# Design review: a minibinder against a Ref family nuclease

The target is a Ref family recombination enhancement nuclease from Xanthomonadaceae.

Target sequence: MKRGRSTGNQTVEEAAWIRDVKKIGCLCCMAKGYRWDEDGPLAEAHHLLSGGIRRGHLFTVGLCAWHHRGVKAVDGWSIPMHRRKLGPSLMDGSVTFRAAFGDDESLLGWQRELVKAHRRAAA

Starting binder sequence: ERRERNMRQFLAALRADPELMAAGRELVRRAGFDPDNEEYVAIVSMMMFAASAGGDAPAEENIRRFKEWLRRSQ

All structures and binding effects described here are predicted by computation, and none has been measured.

## 1. Mutant S52A

S52A, in binder helix 3, is predicted to be beneficial. The serine only grazes target A99 and G102, and the alanine makes similarly light contact that extends to R98 and F101. A methyl group may suit the surroundings of this phenylalanine better than a hydroxyl, which is costly to remove from water. The mutant becomes the parent sequence.

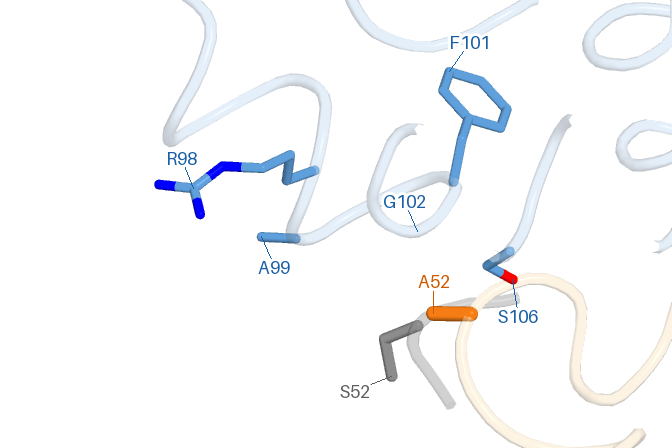
S52A beside target R98, A99, F101 and G102, with the old side chain in gray, the new one in orange and target residues in blue. These views use one predicted model apiece and draw its polar contacts as dashes; the text counts only contacts that most of the models share.

## 2. Mutant R3M

In helix 1, R3M is expected to enhance affinity. The arginine lies against target S106, G109 and W110 and hydrogen bonds to the side chain and backbone of S106. Methionine keeps these neighbors without the hydrogen bonds, while binder M7 loses contact with target E113. Nonpolar packing near W110 may therefore be worth more than the polar bonds. R3M is carried forward.

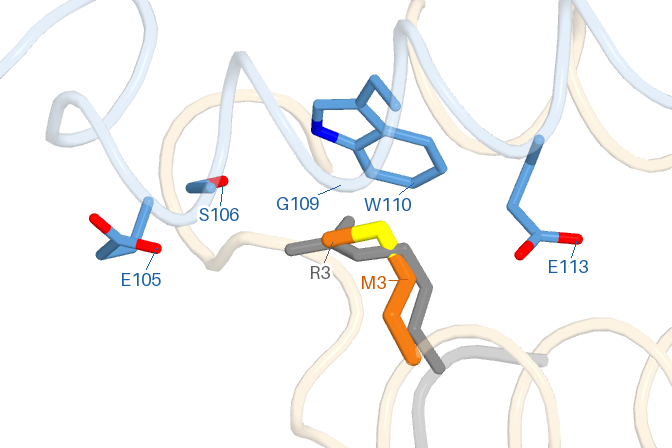
R3M with target S106, G109 and W110.

## 3. Mutant F33S

F33S, in the loop after helix 2, is computed to be strongly unfavorable. The phenylalanine rests against target M30 and R35, whereas the serine hydrogen bonds to target S106 with the binder in a different pose. The ring probably anchors this loop in a way that a small polar side chain cannot. The parent sequence keeps F33.

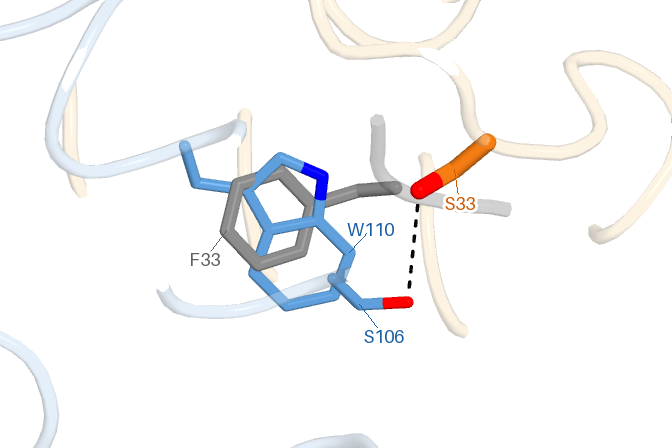
F33S with target S106 and W110, the old binder overlaid on the new pose.

## 4. Mutant A31S/Y40F

A31S/Y40F is predicted to diminish binding sharply. Binder A31, in helix 2, sits against target G33 and shares a backbone hydrogen bond with R35, while serine only brushes R35 and W36. In helix 3, removing the Y40 hydroxyl shifts the ring from target A117 and H118 to L114 and A117. Binder F33 also gains contact with target I24. The lost backbone bond is a plausible cause, but the substitutions are not tested separately. Neither is kept.

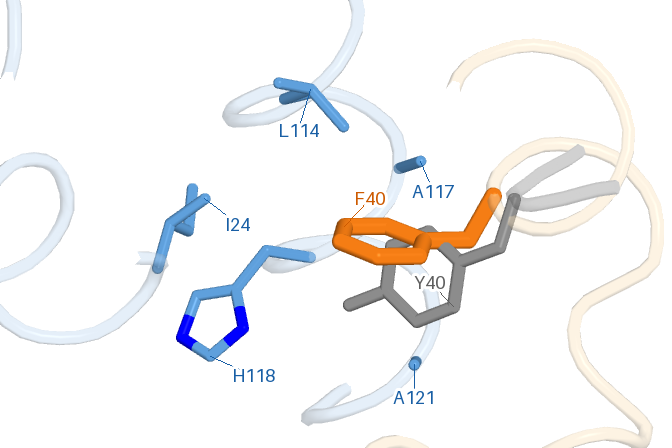
Y40F with target L114, A117 and H118.

## 5. Mutant F33L

The loop substitution F33L is expected to reduce affinity. Leucine retains the contact with target M30 but not R35. Elsewhere, binder A31 moves from target G33 to M30, binder M3 leaves target S106, and binder M3 and M7 replace E4 against target E113. Leucine costs less than serine, which suggests that hydrophobic bulk does part of the job and the aromatic ring does it better. F33 stays.

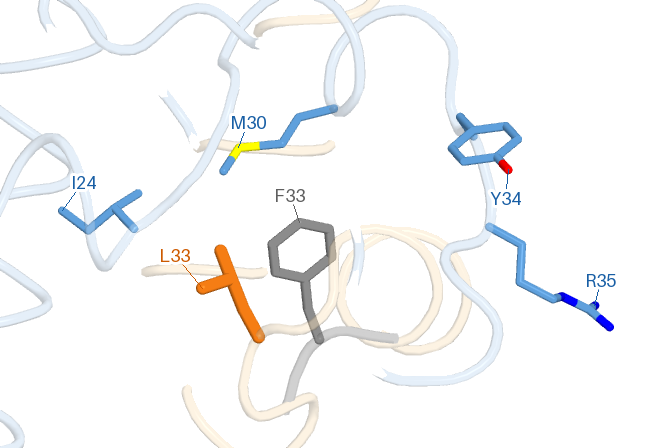
F33L with target I24, M30, Y34 and R35.

## 6. Mutant A51V/A53S

Together, the helix 3 substitutions A51V/A53S are predicted to boost binding. A51 only skims target A31, A100, F101, S106 and W110. Valine settles against A31, F101 and W110, and its backbone hydrogen bonds to W110. Position 53 has no persistent target contact as either alanine or serine. Better filling of a hydrophobic patch by valine is the likely explanation, although a contribution from S53 cannot be excluded. Both substitutions enter the parent sequence.

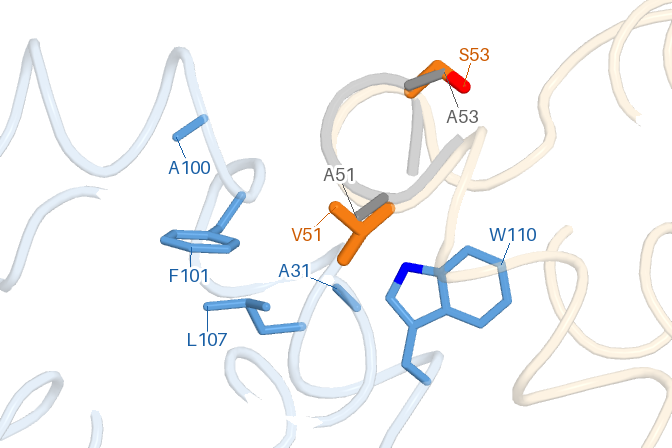
A51V/A53S with target A31, F101 and W110.

## 7. Mutant A50I

A50I, also in helix 3, is predicted to be deleterious. Isoleucine presses against target W110, which alanine hardly reaches, but binder I43 and M46 lose their own contacts with that tryptophan. The backbone bond from binder A31 to target R35 also disappears, while binder M7 and V51 pick up target E113 and K32, respectively. The larger side chain seems to crowd its neighbors off W110, and the parent sequence retains A50.

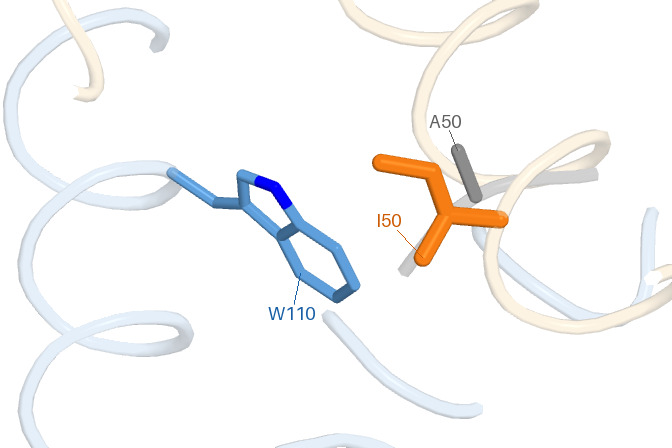
A50I with target W110.

## 8. Mutant V44W

V44W is computed to be highly unfavorable. The valine, in helix 3, lightly touches target M30 and L114. With tryptophan, the binder cannot be placed reliably, so there are no new contacts to interpret. The indole may simply be too large for the space. The substitution is dropped.

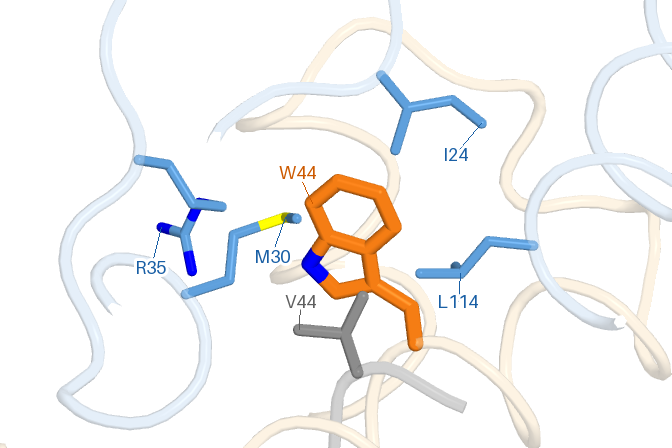
V44W with target I24, M30, R35 and L114.

## 9. Mutant A31R/E39T

A31R/E39T is expected to reduce affinity greatly. In the parent sequence, binder A31 makes backbone hydrogen bonds with target R35 and W36. Arginine stays against target G33 and bonds to its backbone instead. In helix 3, E39 forms a salt bridge with target R120, which the shorter, uncharged threonine scarcely reaches. Either the lost backbone pairing or the lost charge pair could account for the result, and neither substitution is retained.

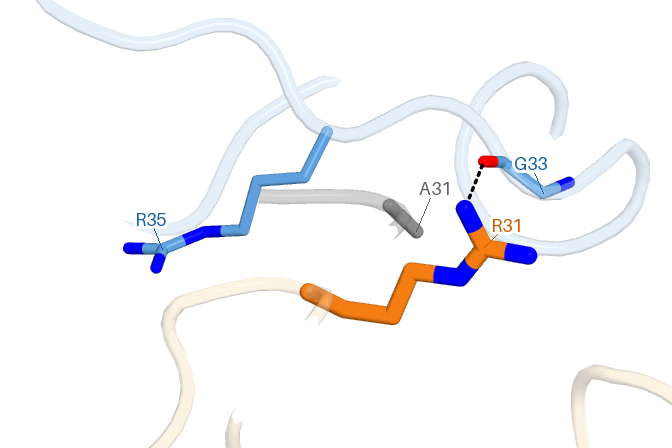
A31R with target G33 and R35.

## 10. Mutant Y40F/M46I

The pair Y40F/M46I is predicted to be neutral. Phenylalanine keeps the tyrosine's contact with target L114 and adds A117 and H118, while isoleucine takes over from methionine against target W110. Binder M3 gains target E113, and binder A31 loses its backbone bond to target R35. The parent sequence is unchanged.

The tolerance of Y40F here points toward A31S as the problem in mutant 4, without proving it. It also suggests that losing the R35 bond need not be costly in itself.

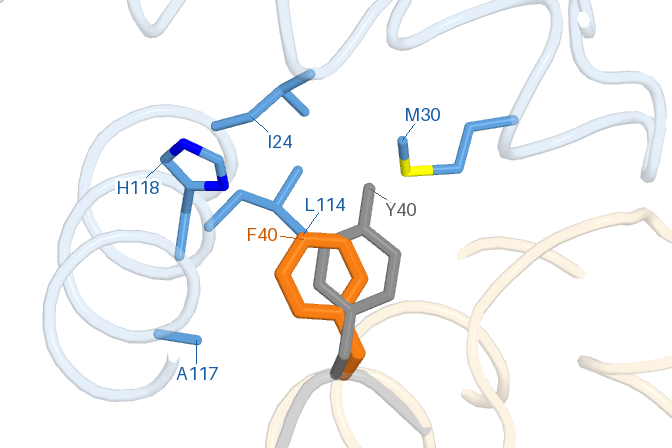
Y40F with target I24, M30, L114, A117 and H118.

## 11. Mutant M3E/A52N

M3E/A52N is predicted to be severely deleterious. Glutamate stays against target G109 and W110 but loses S106, which now hydrogen bonds to binder R2. Asparagine gives up the alanine's contact with target F101 for a glancing one with A31 and K32, and binder V51 loses its backbone bond to W110. Both substitutions put polar groups at positions that face aromatic side chains, so either may be responsible. M3 and A52 remain.

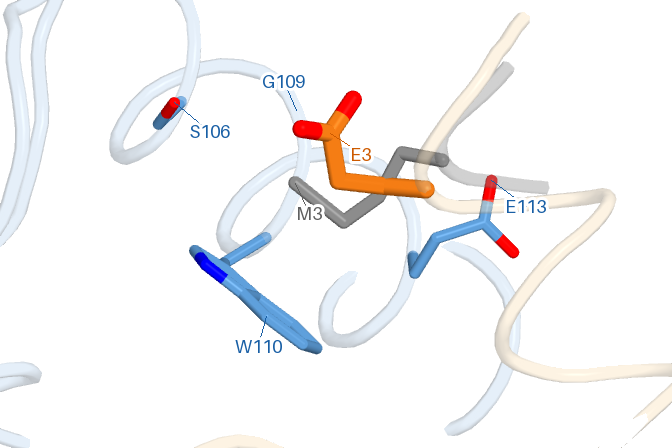
M3E with target S106, G109, W110 and E113.

## 12. Mutant I43E

In helix 3, I43E is predicted to diminish binding drastically. The isoleucine nestles among target W110, E113 and L114, and the mutant yields no dependable pose. Glutamate would probably bury a charge against hydrophobic side chains while being repelled by E113. The parent sequence keeps I43.

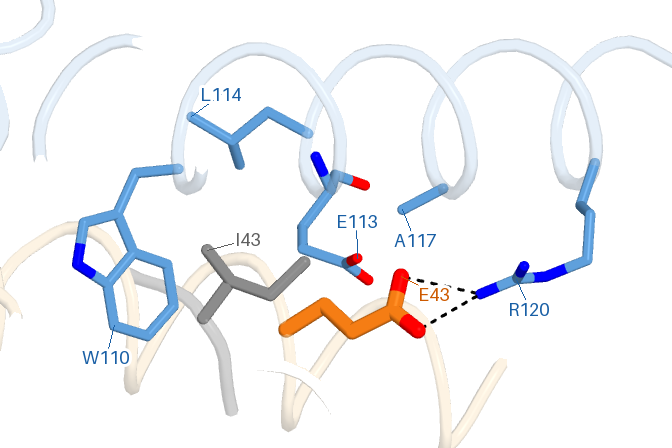
I43E with target W110, E113 and L114.

## 13. Mutant M47F/G54I

M47F/G54I is computed to be very unfavorable. In helix 3, phenylalanine preserves the methionine's contacts with target L27, A31 and W110 and adds M30. In the following loop, G54 lies just within reach of target S106 and W110, whereas isoleucine makes no lasting contact. Binder Y40 gains a hydrogen bond to target H118, but V51 loses both its packing and its backbone bond with W110. Either a rigid ring at 47 or reduced loop flexibility at 54 could displace V51. Both substitutions are discarded.

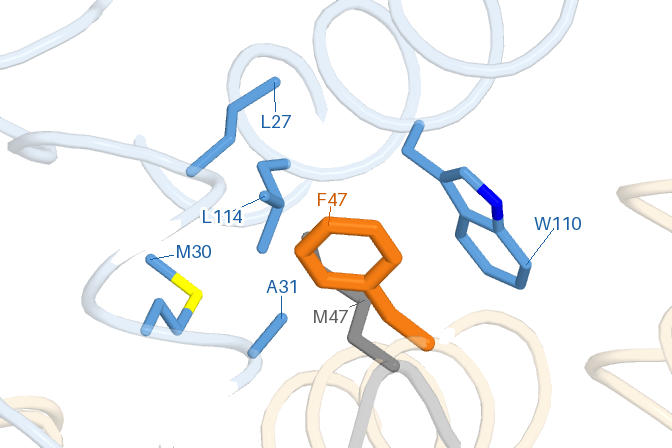
M47F with target L27, M30, A31 and W110.

## 14. Mutant G32T/V44K

G32T/V44K is expected to reduce affinity by a wide margin. The loop residue G32 grazes target R35 and W36, and threonine grazes only W36. Lysine at 44 leans on target M30 and loses the valine's light contact with L114. Binder A31 separates from target G33 and R35, binder M48 meets target K32, and the backbones of V51 and G54 bond to target S106. The loop may need glycine's backbone freedom, or the nonpolar site at 44 may resist a long, charged residue. The parent sequence stands.

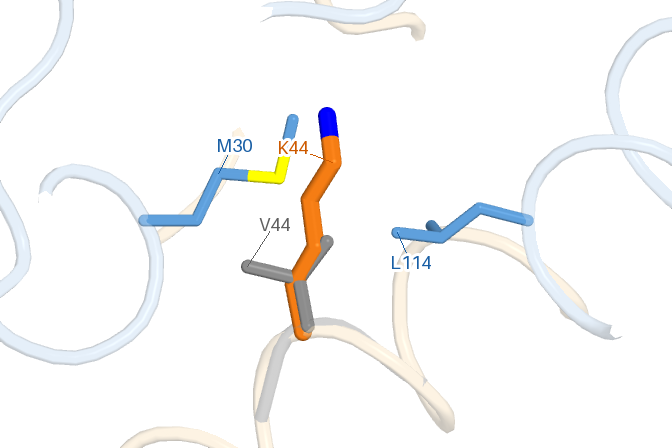
V44K with target M30 and L114.

## 15. Mutant I43Y

I43Y is predicted to be strongly deleterious. Isoleucine fits against target W110, E113 and L114, but with tyrosine the binder's placement becomes uncertain, as it does with glutamate. Taken together, these mutants suggest that the site needs a side chain that is both compact and nonpolar. I43 is retained.

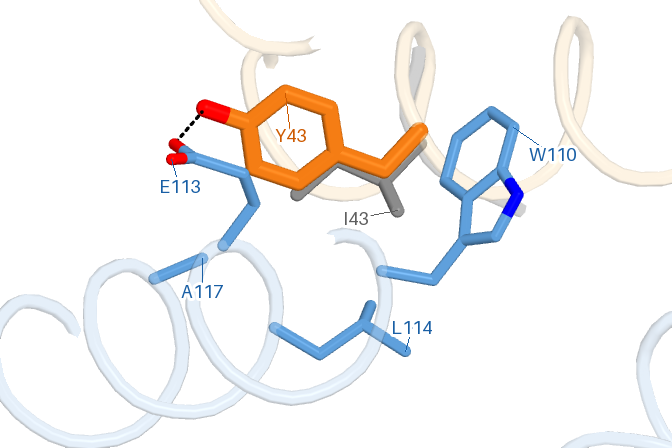
I43Y with target W110, E113, L114 and A117.

## 16. Mutant A52L

A52L is predicted to diminish binding steeply. Alanine rests against target F101, and leucine additionally reaches target A31, L107 and W110, with a backbone hydrogen bond to W110. Binder M7 also gains target E113. However, binder M47 loses target A31, and binder A31 comes away from target G33 and R35. Leucine appears to win its local contacts by shifting the rest of the interface. The parent sequence keeps A52.

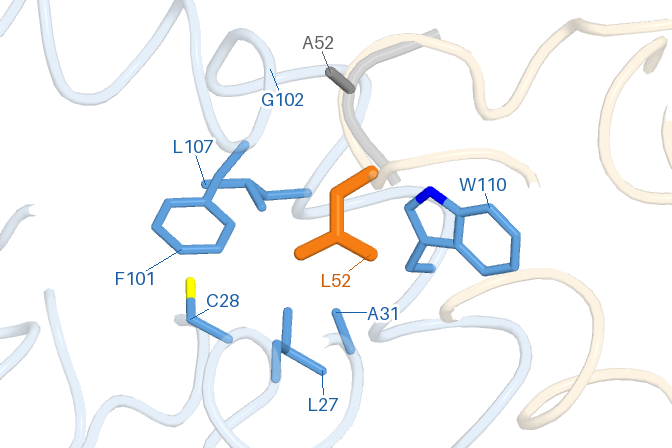
A52L with target A31, F101, L107 and W110.

## The best design

The best design is mutant 6, which carries R3M/A51V/S52A/A53S relative to the start. It is predicted to bind far better than the starting sequence, and its interface is modelled with confidence.

Final binder sequence: ERMERNMRQFLAALRADPELMAAGRELVRRAGFDPDNEEYVAIVSMMMFAVASGGDAPAEENIRRFKEWLRRSQ

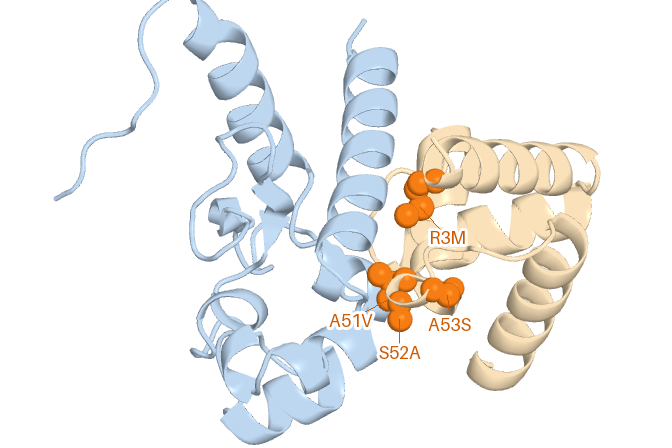
The final complex, with the target in pale blue, the binder in pale orange and side chains that differ from the start as orange spheres.

## What this target wants from a binder

The predictions favor a closely fitted nonpolar surface around target W110, supplied by binder M3, I43, M46, M47 and V51. Methionine is preferred to arginine at 3, and isoleucine is strongly preferred to glutamate or tyrosine at 43. Valine at 51 is favored in combination with S53. Beside target F101, position 52 does best when small and nonpolar, with alanine ahead of both serine and leucine. The conservative pair Y40F/M46I is tolerated.

Along target M30 to W36, the predictions favor an aromatic ring at binder position 33. They also support keeping binder A31 and G32 small where the backbones pair, and keeping E39 acidic opposite target R120, although these positions change only in double mutants. Binder E4 forms another salt bridge, with target K116, whose value is untested.

The main things to avoid are extra bulk at binder positions 44, 50 and 52 and charge on the hydrophobic face. Several mutants add local contacts yet are predicted to bind less well, so a larger side chain is best judged by whether the existing contacts with target W110 and the G33 to W36 loop survive.